A protein surface that mixes hydrophobic side chains with charged ones poses a chemical problem: a binder must cover the greasy parts without leaving the charges stripped of water and short of partners. Our site, on a putative bacterial sensory transduction regulator from Corynebacterium, is such a surface, built from helices, strands and loops.

Target sequence: MSPKSIEERLTVRGFMLPDVTEILAAEGLESINDGNRITTSFVDHTVFFQTKDDFLALDSVWRGMVPIAKTTRLLTLCNEWNTMHDAPTLQFQELGSDSLELQCRRSLRVVDGVSVNQLGAFVLTSLDAIMACWNYVAGELPYYMNWSLPEIDGVS

Starting minibinder, 91 residues: MEKFGFDLDALYSQADFFIEALEFLLEITRSNDDDEDEEEIIEALLWLLYEAMESGDSEEALGAINYVMDTILELLSKRIRERYGSNQVAP

Folding the sequences together gives this model.
């Protein structure tokens, strides 16, 4: 009866990883929860959600494979993105002996709890920002994509 | 007072979070903006929250936060559905 449903959406409560599943499902996004990590996958990248210490951590991995010879190119690319944007943080790592894999990340401190609206805003703005990040990368590195480009109607 | 389930400090903490979310969303929107009124909407929501917090009125702040969140969620839901709705693959 009291508080009202508006106030319930703003009430800070303990964070639980399945709360992310509910947000994704509300947007029609399928996901898999293996008990420790929620995964949702797209044509050009995957997004992972998991609790790490005090934080809900988002990690996203770009499906493009970049030759290790391009290490300096990726250093410059990541530095340019990270200088212009607070989130997500863009980085790369070696994959095997001859390739580099791009990833980006963002986190939210959840140890003291979150409201439903805080979590919704974080998850959805993060997905929006991750899309912007990978669009930037795809524009800079078009020759290393190993999937069909989405048709960008009205741009061709 | 008796209609409100938060103390004022808790409410303002929520408002600060949503101001930061709006500022972040504005940056994303400007980076991707093709020709949308969405920047103007986000700026208006920021102004609304700033004014509500300056008033010191907890009912006004609660109403502003609720309106901002509903509006942000609708905007983001539209973007997510348009951009991700047909691009999902199996994990």
């Amino acid at each position: 009866m009291s508080p009202k449903s508006i106030e319930e959406r703003l009430t800070v409560r303990g964070f639980m990883l399945p709360d992310v599943t509910e947000i994704l499902a509300a947007e029609g996004l399928e996901s898999i929860n293996d008990g420790n990590r929620i995964t949702t996958s797209f044509v050009d990248h995957t997004v992972f959600f998991q609790t790490k210490d005090d934080f809900l951590a988002l990690d996203s991995v770009w499906r493009g494979m970049v030759p290790i010879a391009k290490t300096t190119r990726l250093l410059t690319l990541c530095n340019e993105w990270n200088t212009m944007h607070d989130a997500p943080t863009l980085q790369f790592q070696e994959l095997g002996s001859d390739s580099l894999e791009l990833q980006c990340r963002r986190s939210l401190r959840v140890v003291d709890g979150v409201s439903v609206n805080q979590l919704g805003a974080f998850v959805l703005t993060s997905l929006d920002a991750i899309m912007a990040c990978w669009n930037y990368v795809a524009g800079e590195l078009p020759y290393y994509m190993n999937w069909s480009l989405p048709e960008i109607d009205g741009v061709s | 007072m008796e209609k409100f389930g938060f103390d004022l400090d808790a409410l303002y903490s929520q408002a600060d979070f949503f101001i930061e979310a709006l500022e972040f969303l504005l940056e994303i929107t400007r980076s991707n903006d093709d020709d949308e009124d969405e920047e103007e909407i986000i700026e208006a929501l920021l102004w609304l929250l700033y004014e509500a917090m300056e008033s010191g009125d907890s009912e006004e702040a609660l109403g502003a936060i609720n309106y901002v969140m509903d509006t942000i969620l609708e905007l983001l839901s539209k973007r997510i559905r348009e951009r991700y709705g047909s691009n999902q693959v199996a994990p």

The binder meets the target through helix 1, helix 3 and loops near both ends. Every change is made in the binder and compared with the current lead, initially the starting design. All structures and binding effects here are predictions; none is measured.

## Design 1: Positions 62 and 65

Next to the current lead, the Leu62→Val + Ile65→Met variant is predicted to bind about equally well. In helix 3, Leu62 rests against the target's Ile6 and Glu7, and Ile65 against its Leu10. Neither replacement keeps a steady contact, suggesting that this hydrophobic patch contributes little. The lead stays.

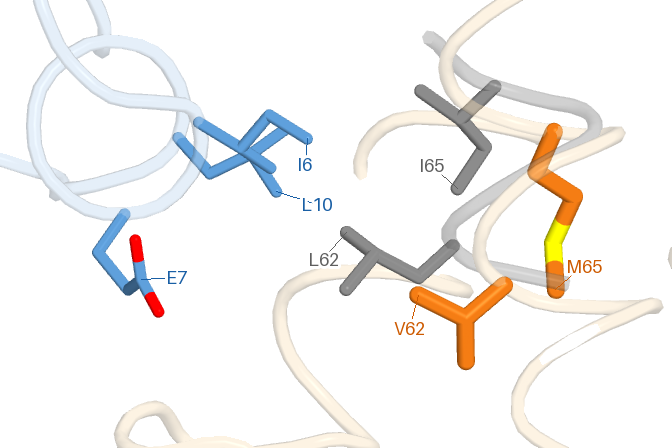
Leu62→Val + Ile65→Met near target Ile6, Glu7 and Leu10, with old side chains gray, new ones orange and target residues blue. Each close-up shows one of several predicted models, with close polar atoms joined by dashes; some don't hold up in repeat predictions, and the text doesn't count them.

## Design 2: Positions 32 and 84

When Asn32→Gln + Tyr84→Leu is introduced, predicted binding improves. The longer Gln32 reaches from helix 1 to the target's Ala132. In helix 3, Leu84 gives up tyrosine's hydrogen bonds to target His45 and the Leu127 backbone, but stays against Phe42, Leu127 and Met131. That greasy pocket may need no polar group, although either change could supply the gain. This design becomes the current lead.

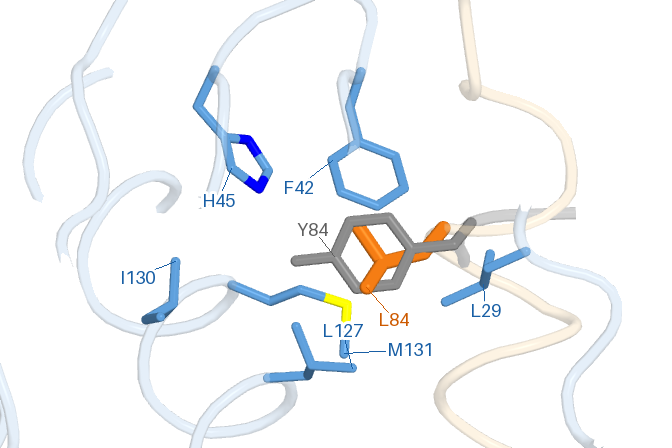
Tyr84→Leu among target Phe42, His45, Leu127 and Met131.

## Design 3: Positions 28, 62 and 69

Taken as a whole, Ile28→Leu + Leu62→Ala + Met69→Ala is expected to bind about as tightly as the current lead. Leu28 extends the helix 1 contact from target Ala129 to Asp128 and Ala132. Ala62 only grazes the target's Ile6 and Leu10, while Ala69 still meets its Asn117. Bulk at 62 and 69 seems dispensable, unless gains and losses cancel. Nothing is kept.

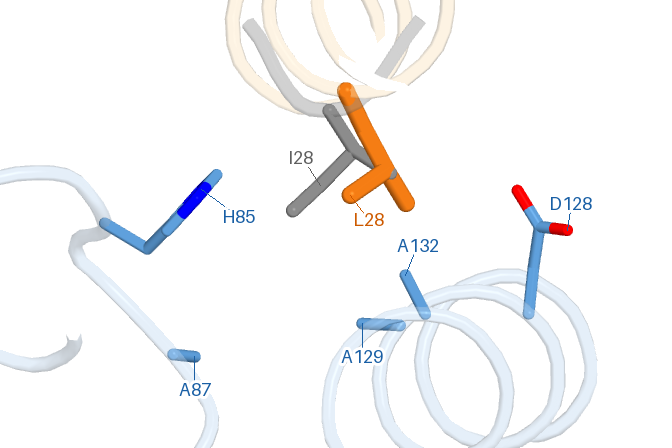
Ile28→Leu beside target Asp128, Ala129 and Ala132.

## Design 4: Positions 66 and 70

Introduce Asn66→Trp + Asp70→Arg and you get no real shift in predicted binding. Both helix 3 residues lose polar links to the target's Arg9: a hydrogen bond from Asn66 and a salt bridge from Asp70. Trp66 lies against that arginine instead, possibly compensating, while Arg70 finds no steady partner. The lead stands.

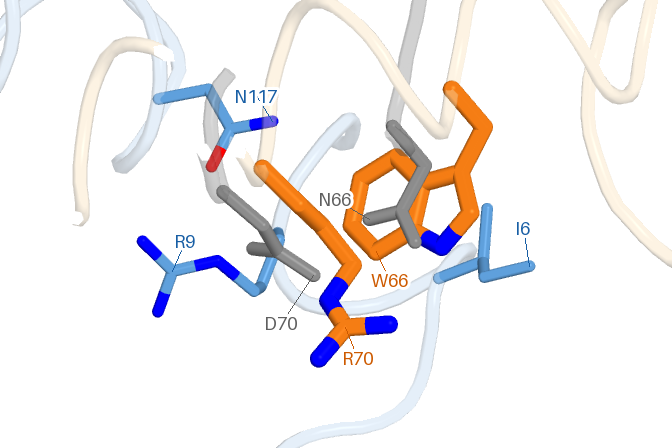
Asn66→Trp + Asp70→Arg near target Ile6, Arg9 and Asn117.

## Design 5: Positions 17, 88 and 90

In the modelled complex, Phe17→Asp + Gln88→Gly + Ala90→Glu binds far less favorably than the current lead. In helix 1, Asp17 trades the ring's contacts with target Leu108 and Gln118 for a hydrogen bond to Gln118. In the tail, Gly88 loses glutamine's hold on target Leu29, Glu30, Thr40 and Phe42, and Glu90 makes no lasting contact.

Backbone hydrogen bonds from binder Asn87 and Val89 to target Val43 and Ser41 also vanish. Flexible glycine may loosen the tail, but the blame cannot be divided. The changes are dropped.

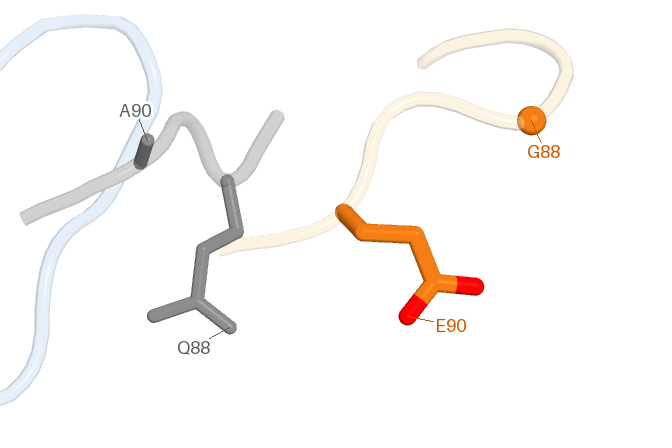
Gln88→Gly + Ala90→Glu, with the old binder laid onto the new pose and no target residue near enough to draw.

## Design 6: Positions 77, 79 and 90

Next to the current lead, Ser77→Gln + Arg79→Leu + Ala90→Gly is predicted to bind far worse. Gln77 preserves serine's hydrogen bond to the target's Glu27, and position 90 still only brushes its Ser41. Leu79, however, cannot replace the salt bridge from helix 3 to target Asp128. Depriving that carboxylate of its partner is a plausible cause, and the lead stays.

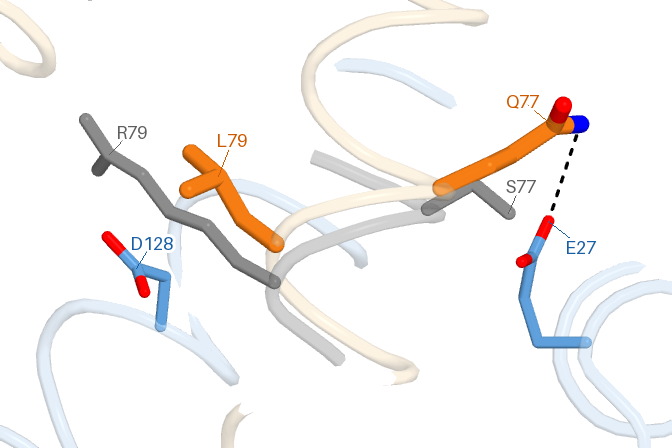
Ser77→Gln + Arg79→Leu facing target Glu27 and Asp128.

## Design 7: Positions 18, 27 and 73

When Phe18→Glu + Glu27→Gln + Leu73→Met is introduced, predicted binding is essentially unchanged. Glu18 abandons the ring's contacts with target Leu10, Asn117 and Gln118. Binder Gln27 moves its hydrogen bond from target His85 to the Asp86 backbone. In helix 3, Met73 settles against target Gly120, Ala121 and Leu124, which leucine hardly reaches. Gains may offset losses; nothing carries forward.

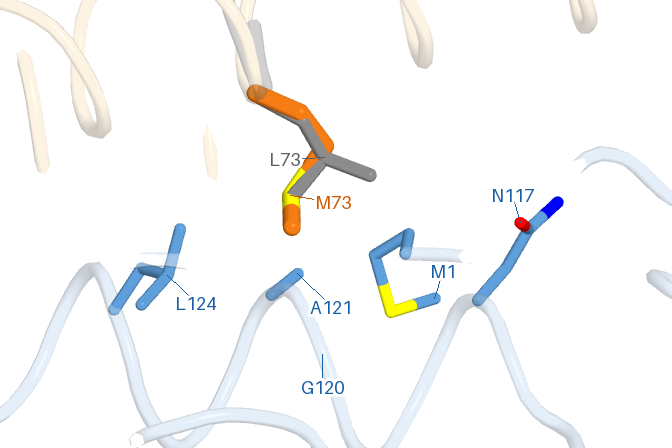
Leu73→Met over target Asn117, Gly120, Ala121 and Leu124.

## Design 8: Positions 77 and 79

Taken together, Ser77→Ile + Arg79→Glu is expected to bind far less tightly than the current lead. Ile77 touches the target's Glu27 but cannot hydrogen-bond to it, and Glu79 puts a negative charge beside its Asp128. Repulsion replacing a salt bridge fits the lesson suggested by design 6, though both designs also alter position 77. The lead is retained.

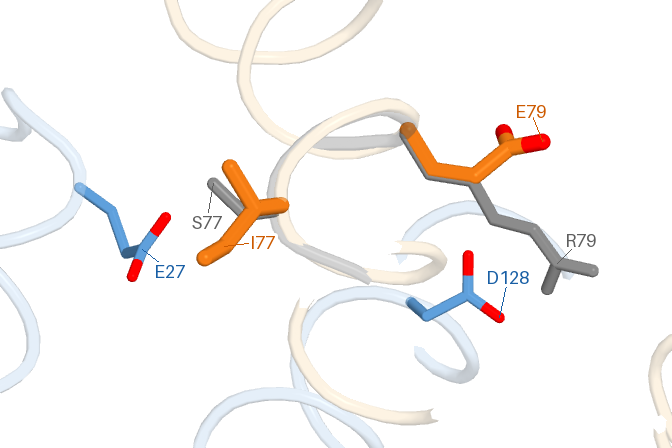
Ser77→Ile + Arg79→Glu opposite target Glu27 and Asp128.

## Design 9: Positions 4 and 84

Introduce Phe4→Trp + Leu84→Met and predicted binding stays about level. In the N-terminal loop, Trp4 turns a glancing contact with target Glu7 into a closer one, with a backbone hydrogen bond. Met84 meets the target's Phe42, Leu127 and Met131 just as leucine does, so the pocket appears to accept either. Neither change is kept.

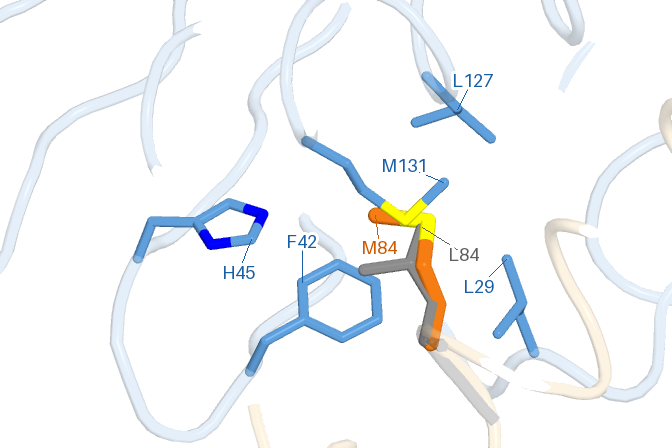
Leu84→Met among target Phe42, Leu127 and Met131.

## Design 10: Positions 18 and 87

In the modelled complex, Phe18→Ser + Asn87→Asp binds about as favorably as the current lead. Ser18 has no steady contact, again suggesting that this ring is expendable, and binder Phe17 slips off target Leu108. Asp87 keeps the hydrogen bond to target Val43, which runs between backbones and needs no particular side chain. The lead stays.

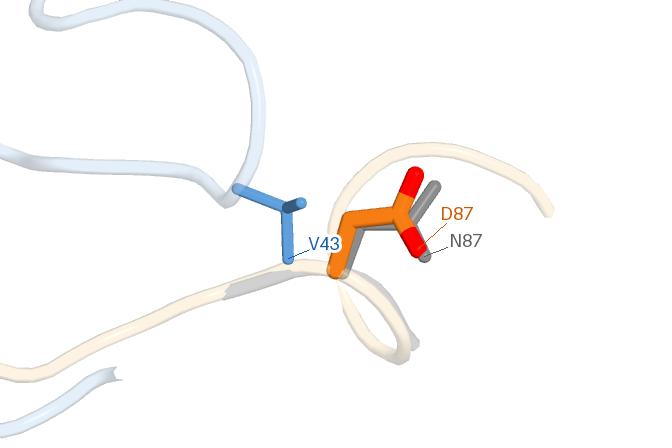
Asn87→Asp beside target Val43.

## Design 11: Positions 14 and 17

Next to the current lead, Gln14→His + Phe17→Ser is predicted to bind worse. In helix 1, His14 keeps a hydrogen bond to target Ser115 and swaps the one to Gln118 for the Leu10 backbone. Little Ser17 leaves the target's Leu108 and scarcely reaches its Gln118. Lost hydrophobic cover may be the cost, though it is not isolated. Both changes are dropped.

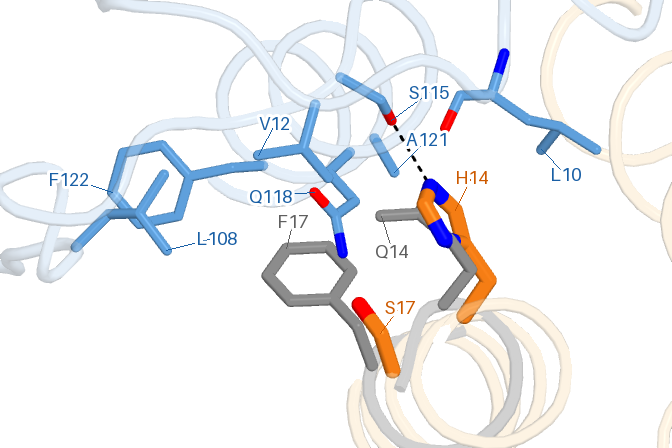
Gln14→His + Phe17→Ser near target Leu10, Leu108, Ser115 and Gln118.

## Design 12: Positions 17, 79 and 87

When Phe17→Ile + Arg79→Lys + Asn87→Ser is introduced, predicted binding weakens. Lys79 retains the salt bridge to target Asp128, and Ser87 the backbone bond to its Val43. Ile17 meets target Gln118 but misses Leu108, while binder Gln14 and Phe18 lose touch with Gln118. Phenylalanine's shape may organize this area, although lysine could also be an imperfect substitute for arginine. The lead stands.

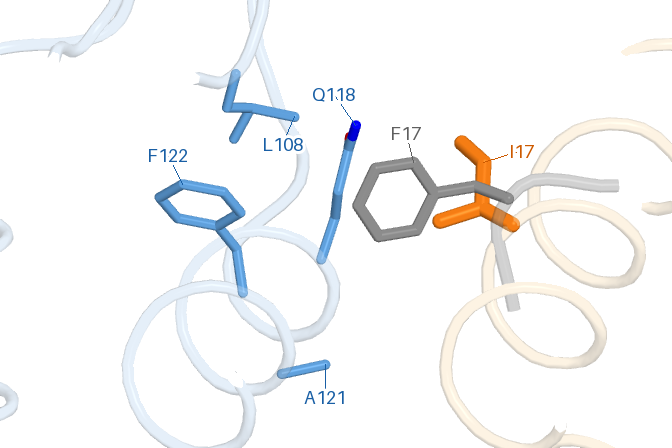
Phe17→Ile near target Leu108, Gln118, Ala121 and Phe122.

## Design 13: Positions 17, 18 and 91

Taken as a whole, Phe17→Tyr + Phe18→Asp + Pro91→Ser is expected to bind far less tightly than the current lead. Tyr17 keeps target Gln118 but loses Leu108, and Asp18 makes no steady contact. At the tail's tip, Ser91 exchanges proline's contacts with target Ile32 and Thr39 for a hydrogen bond to Ser41. Several nonpolar contacts disappear together, so their costs may add up. None of this is kept.

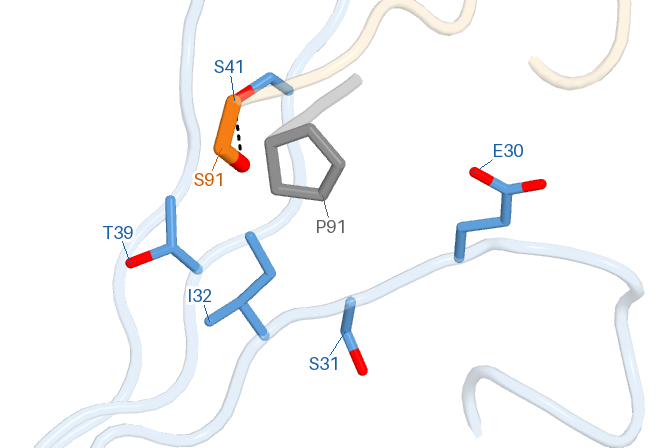
Pro91→Ser near target Ile32, Thr39 and Ser41.

## Design 14: Positions 6 and 69

Introduce Phe6→Ile + Met69→Phe and you get essentially the same predicted binding. The loop residue Ile6 of the binder leaves target Leu10 and only skims Glu7. Phe69 touches target Asn117, as methionine and alanine do, so size seems to matter little there. The lead stays.

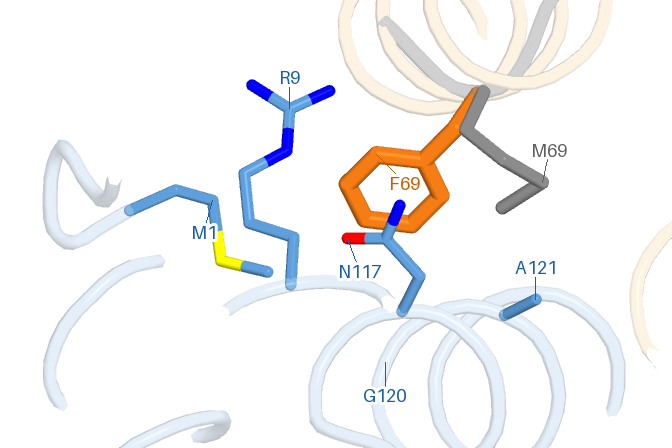
Met69→Phe near target Arg9, Asn117, Gly120 and Ala121.

## Design 15: Positions 70 and 91

In the modelled complex, Asp70→Glu + Pro91→Trp binds about as favorably as the current lead. Glu70 loses the salt bridge to target Arg9 despite keeping its charge. Trp91 spreads across the target's Glu30, Ser31, Ile32, Thr40 and Ser41. The broader contact brings no net gain, and neither change carries forward.

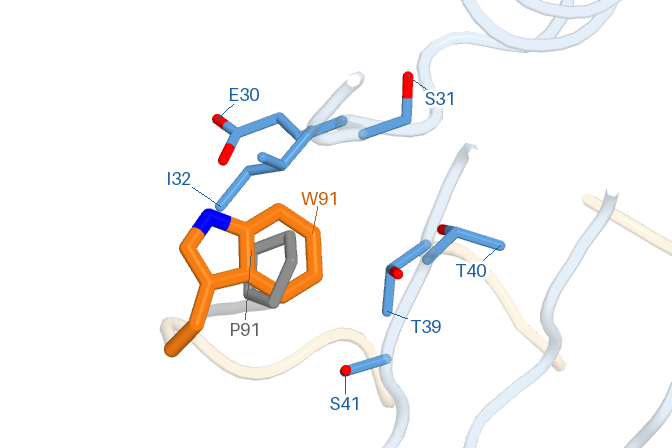
Pro91→Trp against target Glu30, Ser31, Ile32, Thr40 and Ser41.

## Design 16: Positions 21, 66 and 73

Next to the current lead, Ala21→Glu + Asn66→Asp + Leu73→Phe is predicted to bind better. In helix 1, where alanine hardly reaches target Thr125, Glu21 hydrogen-bonds to it and forms a salt bridge with the target's Arg106. Asp66 keeps contact with target Ile6 but loses the hydrogen bond to Arg9.

Phe73 lies across target Asn117, Gly120, Ala121 and Leu124, where the small glycine and alanine leave room for a ring. Charge pairing and fuller coverage could both help, but neither is isolated. This design becomes the current lead.

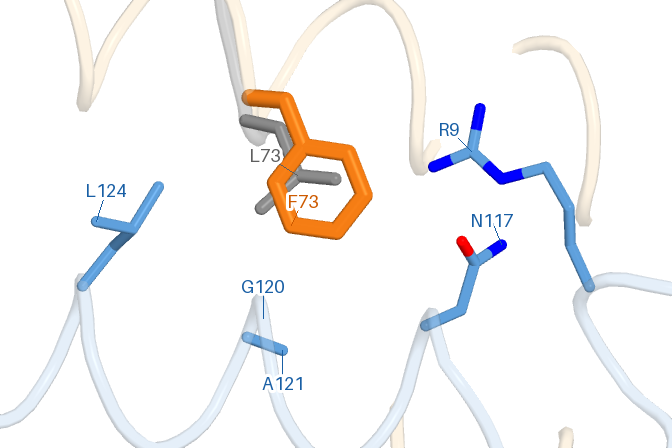
Leu73→Phe over target Asn117, Gly120, Ala121 and Leu124.

## What the target wants

Design 16 is the best overall. It carries Ala21→Glu + Asn32→Gln + Asn66→Asp + Leu73→Phe + Tyr84→Leu, has a confidently modelled interface, and is predicted to bind better than the start.

Final sequence: MEKFGFDLDALYSQADFFIEELEFLLEITRSQDDDEDEEEIIEALLWLLYEAMESGDSEEALGAIDYVMDTIFELLSKRIRERLGSNQVAP

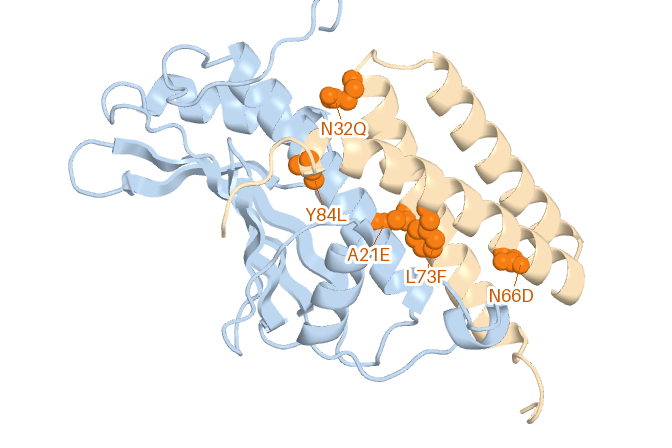
The final complex, target pale blue and binder pale orange, with side chains that differ from the start as orange spheres.

Because changes always come in groups, each preference is an inference. The predictions favor nonpolar binder side chains at three places: phenylalanine at 17 by target Leu108 and Gln118, a ring at 73 over target Gly120 and Ala121, and leucine or methionine at 84 against target Phe42 and Met131.

They also favor polar partners on the binder: Glu21 for target Arg106, Arg79 for target Asp128, and Ser77 for target Glu27. Binder Gln32 reaches target Ala132, and a tail containing Gln88 pairs its backbone with target Ser41 and Val43.

Binder positions 62, 65, 69 and 70 appear tolerant, as does 18 while Phe17 remains. The predictions argue against replacing Phe17, putting a neutral or acidic residue opposite target Asp128, or making changes that release the tail.